Biochemist: The target is a DUF2442 domain-containing protein from Sulfobacillus thermosulfidooxidans, possibly just one domain of it, and the binder is a nanobody.

Target sequence: MIPTVVQVYAQQNYLIVQFDDGKIVRWDASALRQIGGVFTKLQDDRVFVEELTVLNGSVAWSRDFDPDHCIDLDPLRLYTEGEIINVTKEPDSE

Starting nanobody, numbered sequentially along the chain: QVQLVESGGGLVQPGRSLRLSCAASGYISSDYPMAWYRQAPGKQRELVASIVLGIATYYADSVKGRFTISRDNGKNTVYLQMNSLKPEDTAVYYCNVDGRDYWGQGTQVTVSS

Modelled complex:
């Protein structure tokens, strides 16, 4: 089962990613922002913040709804490898 | 210096599949992007797909949904699974690391009815 991303935003070099089951992770994008080639555009803070979006349940950087040069992140890897930041949240009263 | 060897190309009919492999001669960390490019006769080389950090991918619009880039865990090998091949996919396919100016001979893919 692949988790679905419902919201994402940037904080400095981190992504804050919320999934449809309520889990929220913080994922360090610093290493990705040092990558060259097609990923170099992410070094520009305007691109990194302004093109950041959710497409088809995944985190993506997509300029003006242009899918041709869209960078995507694997939601399963974000879900399993991200730092969970809402684990200190009180459990629901059940 | 890292040398890259592409394999898996061939002559296939439209609608068929091929799986390309790219083996690197040296140590390549997952922190280095690995990519597939292609070049058709008379055209410029174009980026087809890229993968980095085991998490971030890029696909050209013309192949999205049909091609899948992947990397074998613990190996210096990247794959391109090409499904639903079209004559327009005919090209020499090259793999590349981090966009560097190191290009091998490539592997020919020909899709012809």
């Amino acid at each position: 089962m692949i988790p679905t991303v419902v919201q994402v935003y940037a904080q400095q070099n981190y992504l804050i990613v919320q999934f449809d089951d309520g889990k929220i992770v913080r994922w360090d994008a610093s290493a990705l922002r040092q990558i060259g080639g097609v990923f170099t555009k992410l070094q520009d803070d305007r691109v990194f913040v302004e093109e950041l979006t959710v497409l088809n349940g995944s985190v993506a950087w997509s300029r003006d709804f242009d899918p041709d040069h869209c960078i995507d992140l694997d939601p399963l890897r974000l879900y399993t490898e991200g730092e969970i930041i809402n684990v200190t949240k009180e459990p629901d009263s059940e | 210096q890292v040398q890259l060897v592409e394999s898996g190309g061939g002559l296939v009919q439209p609608g068929r599949s091929l799986r390309l492999s790219c083996a690197a001669s040296g140590y390549i960390s997952s922190d280095y992007p690995m990519a597939w490019y292609r070049q058709a006769p008379g055209k410029q080389r174009e980026l087809v797909a890229s993968i980095v950090l085991g998490i971030a991918t890029y696909y050209a619009d013309s192949v999205k949904g049909r091609f899948t880039i992947s990397r074998d865990n613990g190996k210096n090998t990247v794959y391109l699974q090409m499904n639903s091949l079209k004559p327009e996919d005919t090209a020499v396919y090259y793999c590349n690391v981090d966009g560097r100016d190191y290009w091998g001979q490539g592997t020919q893919v020909t899709v012809s009815s």

Where is the site?

Structural biologist: It includes the target's hydrophobic W27, L32, I35, V38, F39 and L78, and a strand around D72. The nanobody meets it mainly through CDR2. All structures and outcomes here are computed, with each predicted complex judged at its interface, and none is measured.

Biochemist: What does G to D at position 99 of the nanobody do?

Structural biologist: G99, in CDR3, has no lasting target contact. The mutation brings a predicted gain and is kept. D99 only grazes target G37, which hardly explains the improvement.

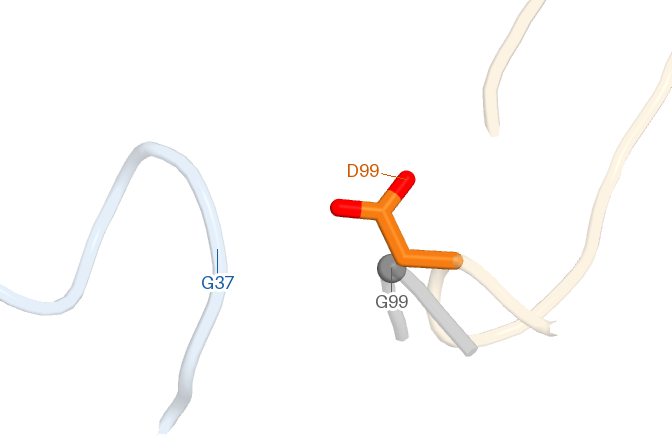
G to D at position 99 beside target G37, with the old residue gray, the new one orange and the target blue. These views use one predicted model apiece and draw its polar contacts as dashes; the text follows the consensus of the predictions, so the two can differ.

Biochemist: What about S to D at position 50, I to F at 55 and Y to D at 59?

Structural biologist: All are in CDR2. S50 rests on target F39, and Y59 has no steady partner. I55 nestles against target W27, R77 and L78, with a backbone hydrogen bond to D74. The design greatly underperforms the best design so far in silico, with no reliable placement. A charge beside F39 or a ring at 55 may fit poorly.

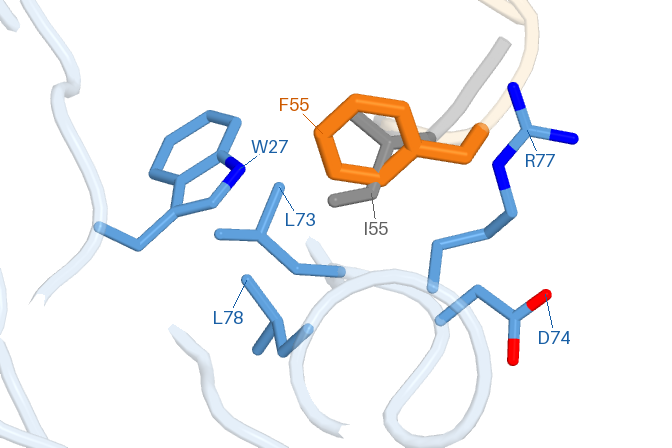
I to F at position 55, with target W27, R77 and L78.

Biochemist: And D to N at position 31?

Structural biologist: D31, in CDR1, brushes target I35. The score is essentially unchanged, so aspartate stays. Asparagine makes the same light contact, suggesting the charge matters little.

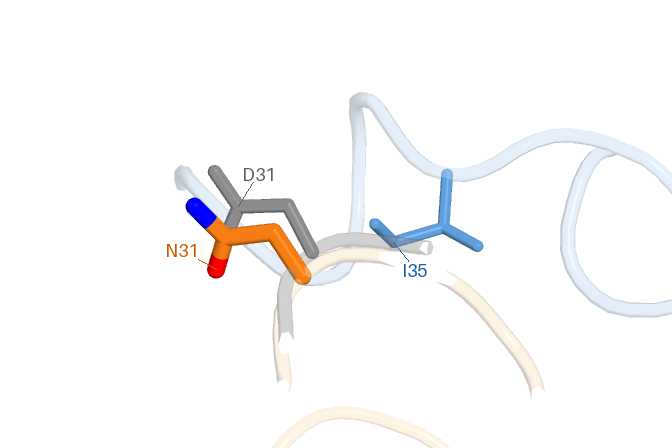
D to N at position 31, beside target I35.

Biochemist: How about P to R at position 33, I to L at 55 and Y to A at 59?

Structural biologist: P33, in CDR1, lies against target I35, I55 occupies the pocket by target W27, and Y59 is unengaged. The combination is predicted to destabilize the complex severely. Its geometry is uncertain, and no single mutation can be blamed.

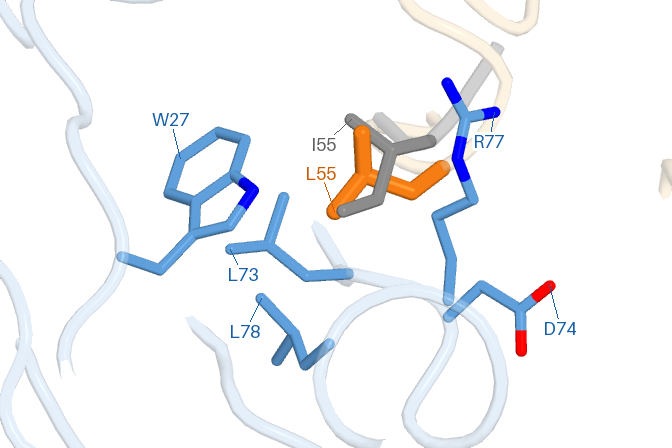
I to L at position 55, with target W27, R77 and L78.

Biochemist: What happens with G to D at position 54?

Structural biologist: The backbone of G54, in CDR2, hydrogen-bonds to target R77. Predicted binding stays about level, and glycine remains. D54 only skims R77, forming no salt bridge despite their opposite charges.

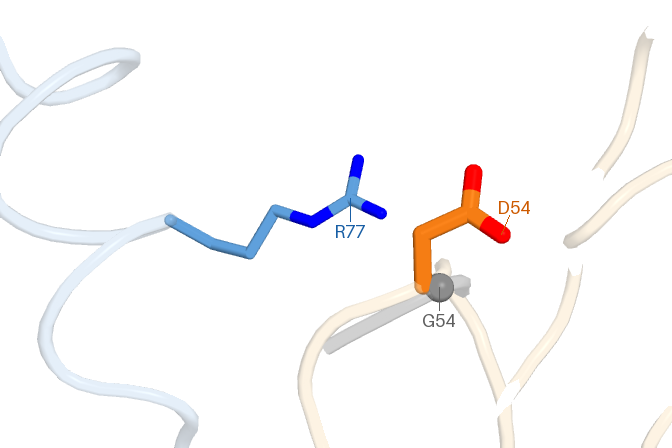
G to D at position 54, beside target R77.

Biochemist: And I to A at position 55?

Structural biologist: I55 sits among target W27, R77 and L78. This mutation alone gives a large predicted loss, leaving no dependable binding mode. A methyl group probably cannot fill the space that isoleucine does.

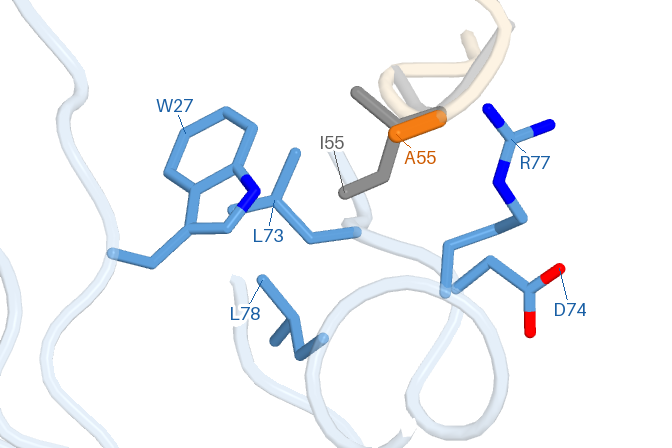
I to A at position 55, with target W27, R77 and L78.

Biochemist: What of L to Y at position 53, I to T at 55 and A to F at 56?

Structural biologist: In CDR2, L53 contacts target A31 and L32, I55 fills its pocket, and A56 meets target L32 and F39. This design is far inferior by the score and cannot be placed with confidence. The rings may crowd the helix, or threonine may be too small and polar.

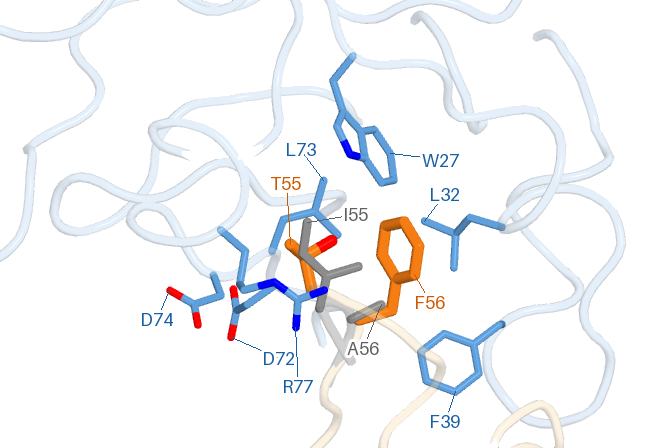
A to F at position 56 and I to T at 55, overlaid on the earlier pose, with target W27, L32 and F39.

Biochemist: And D to I at position 31, V to I at 52 and G to D at 54?

Structural biologist: D31 grazes target I35, V52 in CDR2 presses on target I35 and F39, and G54 bonds to target R77. The set is predicted to diminish binding sharply, with no clear pose. Aspartate at 54 is tolerated alone, so crowding at 52 is a plausible, unproven cause.

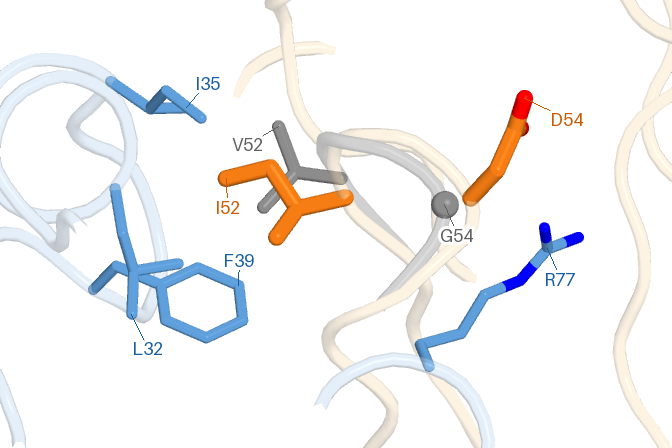
V to I at position 52 and G to D at 54, with target I35, F39 and R77.

Biochemist: What about S to M at position 50, G to E at 54 and I to L at 55?

Structural biologist: S50 touches target F39, while G54 and I55 both engage target R77. A large predicted loss follows, without a trustworthy arrangement. Methionine may be too long, or leucine may branch in an unsuitable place.

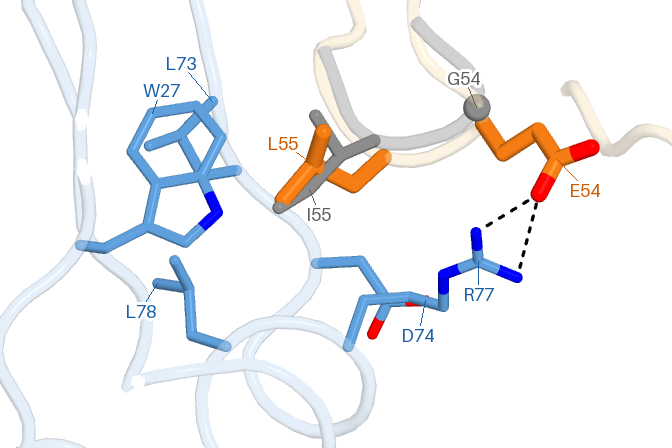
I to L at position 55 and G to E at 54, with target W27, D74 and R77.

Biochemist: And S to L at position 50, T to N at 57 and D to L at 99?

Structural biologist: S50 meets target F39, T57 in CDR2 pairs backbones with target D72, and D99 brushes target G37. The design underperforms in silico. L50 still meets F39, N57 adds a hydrogen bond to D72, and binder Y59 gains a backbone bond to target C70. However, the G37 contact disappears, binder P33 leaves target I35, and binder K64 loses a salt bridge to D72. Those losses seem to outweigh the new bonds.

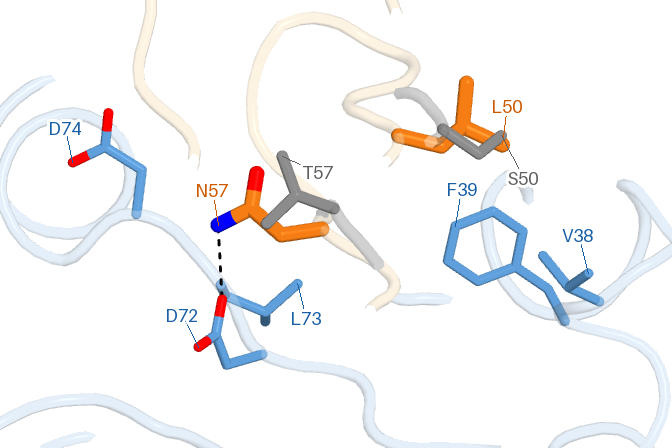
T to N at position 57 and S to L at 50, with target F39 and D72.

Biochemist: What does I to R at position 55 do?

Structural biologist: I55 supplies nonpolar contact with target W27 and L78. Arginine is predicted to destabilize the complex greatly, and no convincing pose emerges. A long, charged side chain probably suits neither this pocket nor neighboring target R77.

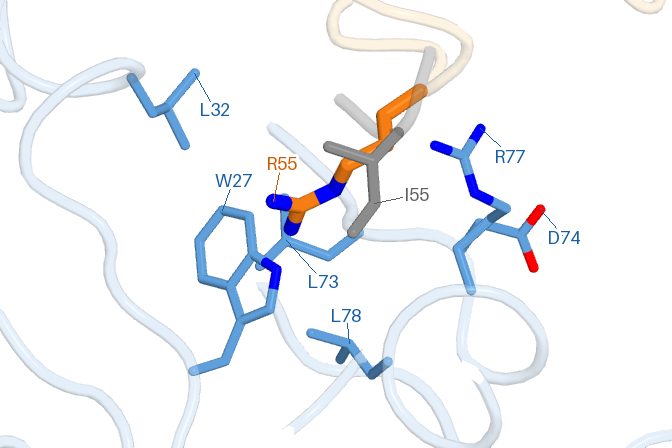
I to R at position 55, overlaid on the earlier pose, with target W27, R77 and L78.

Biochemist: How about Y to I at position 32, Y to K at 58 and R to G at 100?

Structural biologist: Y58, in CDR2, leans on target V38, while Y32 in CDR1 and R100 in CDR3 lack steady contacts. The design outperforms the best design so far in silico, so all three mutations carry forward. K58 lies along target V38, F39 and H69 and hydrogen-bonds to the backbone of D68. Binder L53 gains target I35, while binder A56 loses F39. Lysine's flexible stem and polar tip may explain the gain, though its contribution is not isolated.

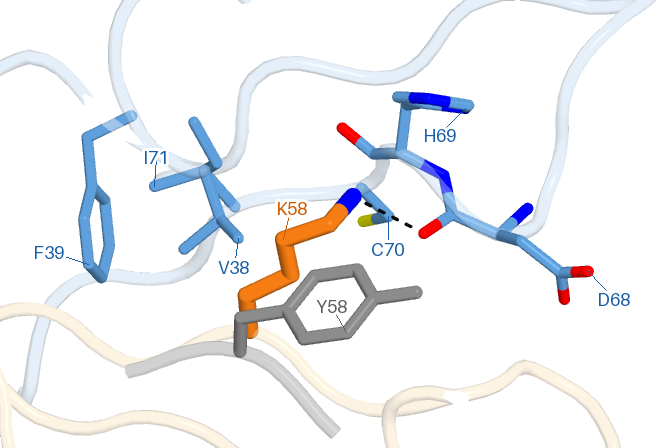
Y to K at position 58, with target V38, F39, D68 and H69.

Biochemist: From there, what about S to G at position 50, I to V at 55 and T to Q at 57?

Structural biologist: S50 rests on target F39, T57 pairs with target D72, and I55 now contacts target W27, L73, D74, R77 and L78. By the score, the result is far inferior. The backbone bonds survive and binder K58 gains one to the backbone of target V38, but V55 packs against only W27 and R77. G50 scarcely reaches F39, and binder L53 loses target I35. Thinner packing is the likely cost.

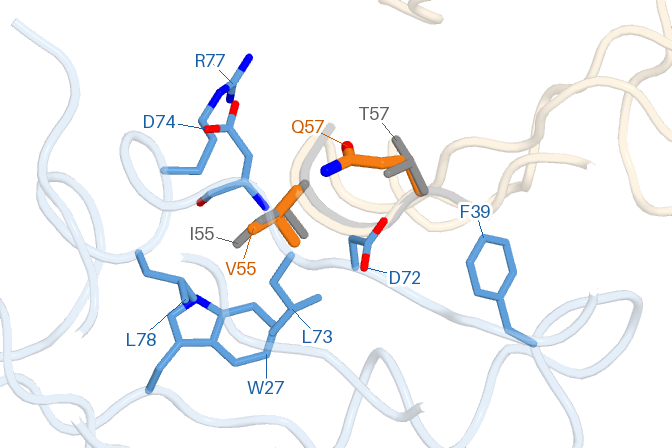
I to V at position 55 and T to Q at 57, with target W27, D72 and R77.

Biochemist: And A to Y at position 56, K to Y at 58 and D to T at 99?

Structural biologist: A56 touches target L32, K58 reaches from target V38 to D68, and D99 now sits against target G37. The predicted loss is large and the placement unresolved. Tyrosine at 58 is compatible with the starting pose, so bulk at 56 may be the greater problem.

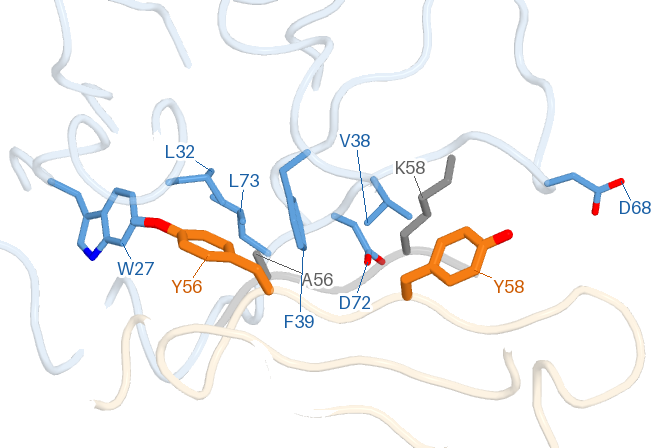
K to Y at position 58 and A to Y at 56, with target L32, V38 and F39.

Biochemist: What of S to R at position 50, Y to R at 59 and D to S at 99?

Structural biologist: S50 contacts target F39, Y59 skims target D68 and C70, and D99 meets target G37. These mutations are predicted to diminish binding greatly. No reliable pose shows why, though arginine may not fit beside F39.

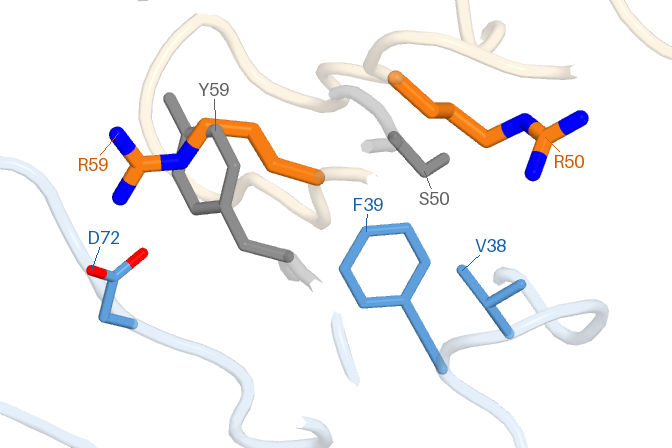
S to R at position 50 and Y to R at 59, with target V38, F39 and D72.

Biochemist: And G to V at position 54, I to L at 55 and T to Y at 57?

Structural biologist: G54 now only grazes target R77, I55 fills its pocket, and T57 pairs with target D72. The design underperforms badly in silico. V54 packs against R77 and Y57 against target D72 and D74, while L55 keeps its backbone bond but stops packing against target L73 and D74. Shape at 55 may matter more than added contact nearby.

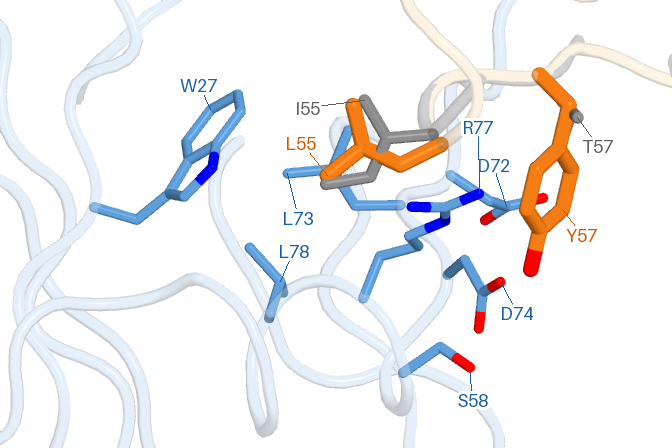
I to L at position 55 and T to Y at 57, with target W27, D72, L73 and D74.

Biochemist: How about S to N at position 50, L to A at 53 and D to Y at 99?

Structural biologist: S50 meets target F39, L53 covers target A31, L32 and I35, and D99 touches target G37. There is a large predicted loss, with no credible pose. Trimming leucine may uncover the hydrophobic helix, though the other mutations could contribute.

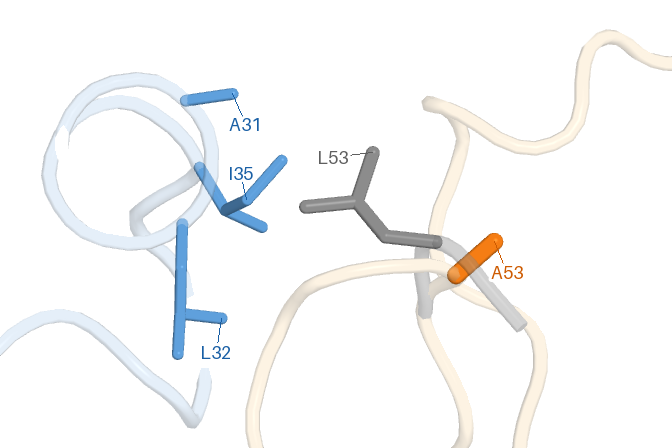
L to A at position 53, overlaid on the earlier pose, with target A31, L32 and I35.

Biochemist: What does T to D at position 57 do?

Structural biologist: T57 shares a backbone hydrogen bond with target D72. Aspartate is predicted to destabilize the complex strongly, leaving its arrangement uncertain. It may be repelled by target D72 and D74, and it favors strand geometry less than threonine does.

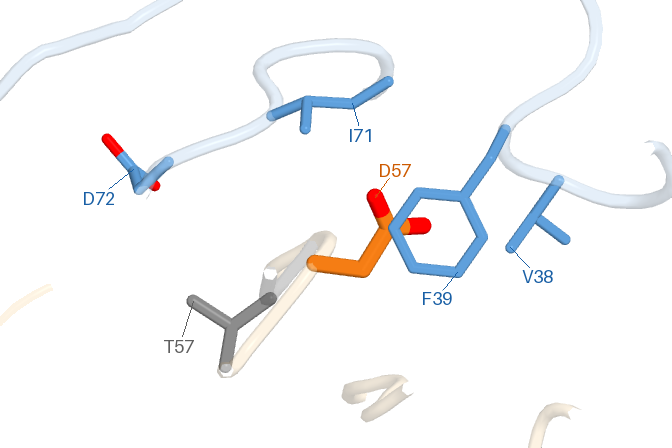
T to D at position 57, with target I71 and D72.

Biochemist: Which design is best overall?

Structural biologist: The one combining Y to I at position 32, Y to K at 58, G to D at 99 and R to G at 100. It is far superior to the start by the score, and its predicted interface is moderately confident.

Final sequence: QVQLVESGGGLVQPGRSLRLSCAASGYISSDIPMAWYRQAPGKQRELVASIVLGIATKYADSVKGRFTISRDNGKNTVYLQMNSLKPEDTAVYYCNVDDGDYWGQGTQVTVSS

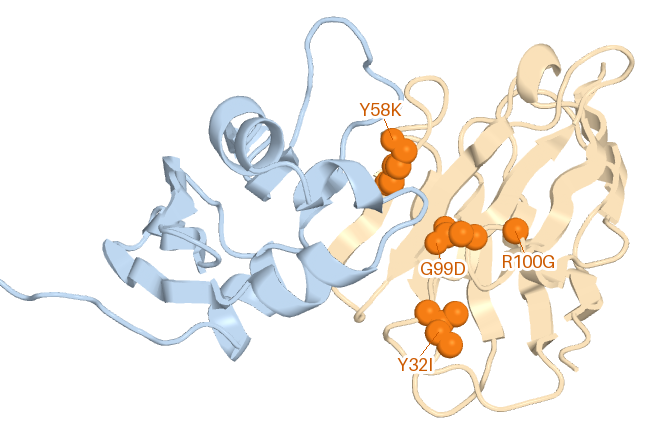
The whole final complex, with the target pale blue, the binder pale orange and the mutated side chains as orange spheres.

Biochemist: So what does this target want from a binder?

Structural biologist: The predictions favor a closely fitted CDR2. Isoleucine at 55 fills the pocket by target W27 and L78, and every design replacing it fares far worse, though only alanine and arginine are tested alone. The backbones of binder I55 and T57 pair with target D74 and D72. The binder's nonpolar P33, L47, V52 and L53 cover the target patch from A31 to F39, with small residues at 50 and 56.

Around that core, the predictions favor aspartate at 99 and lysine at 58, the latter alongside isoleucine at 32 and glycine at 100. They argue against shrinking or charging position 55 and against aspartate at 57. Less certainly, because those mutations come in combinations, they disfavor extra bulk at 50, 52 or 56.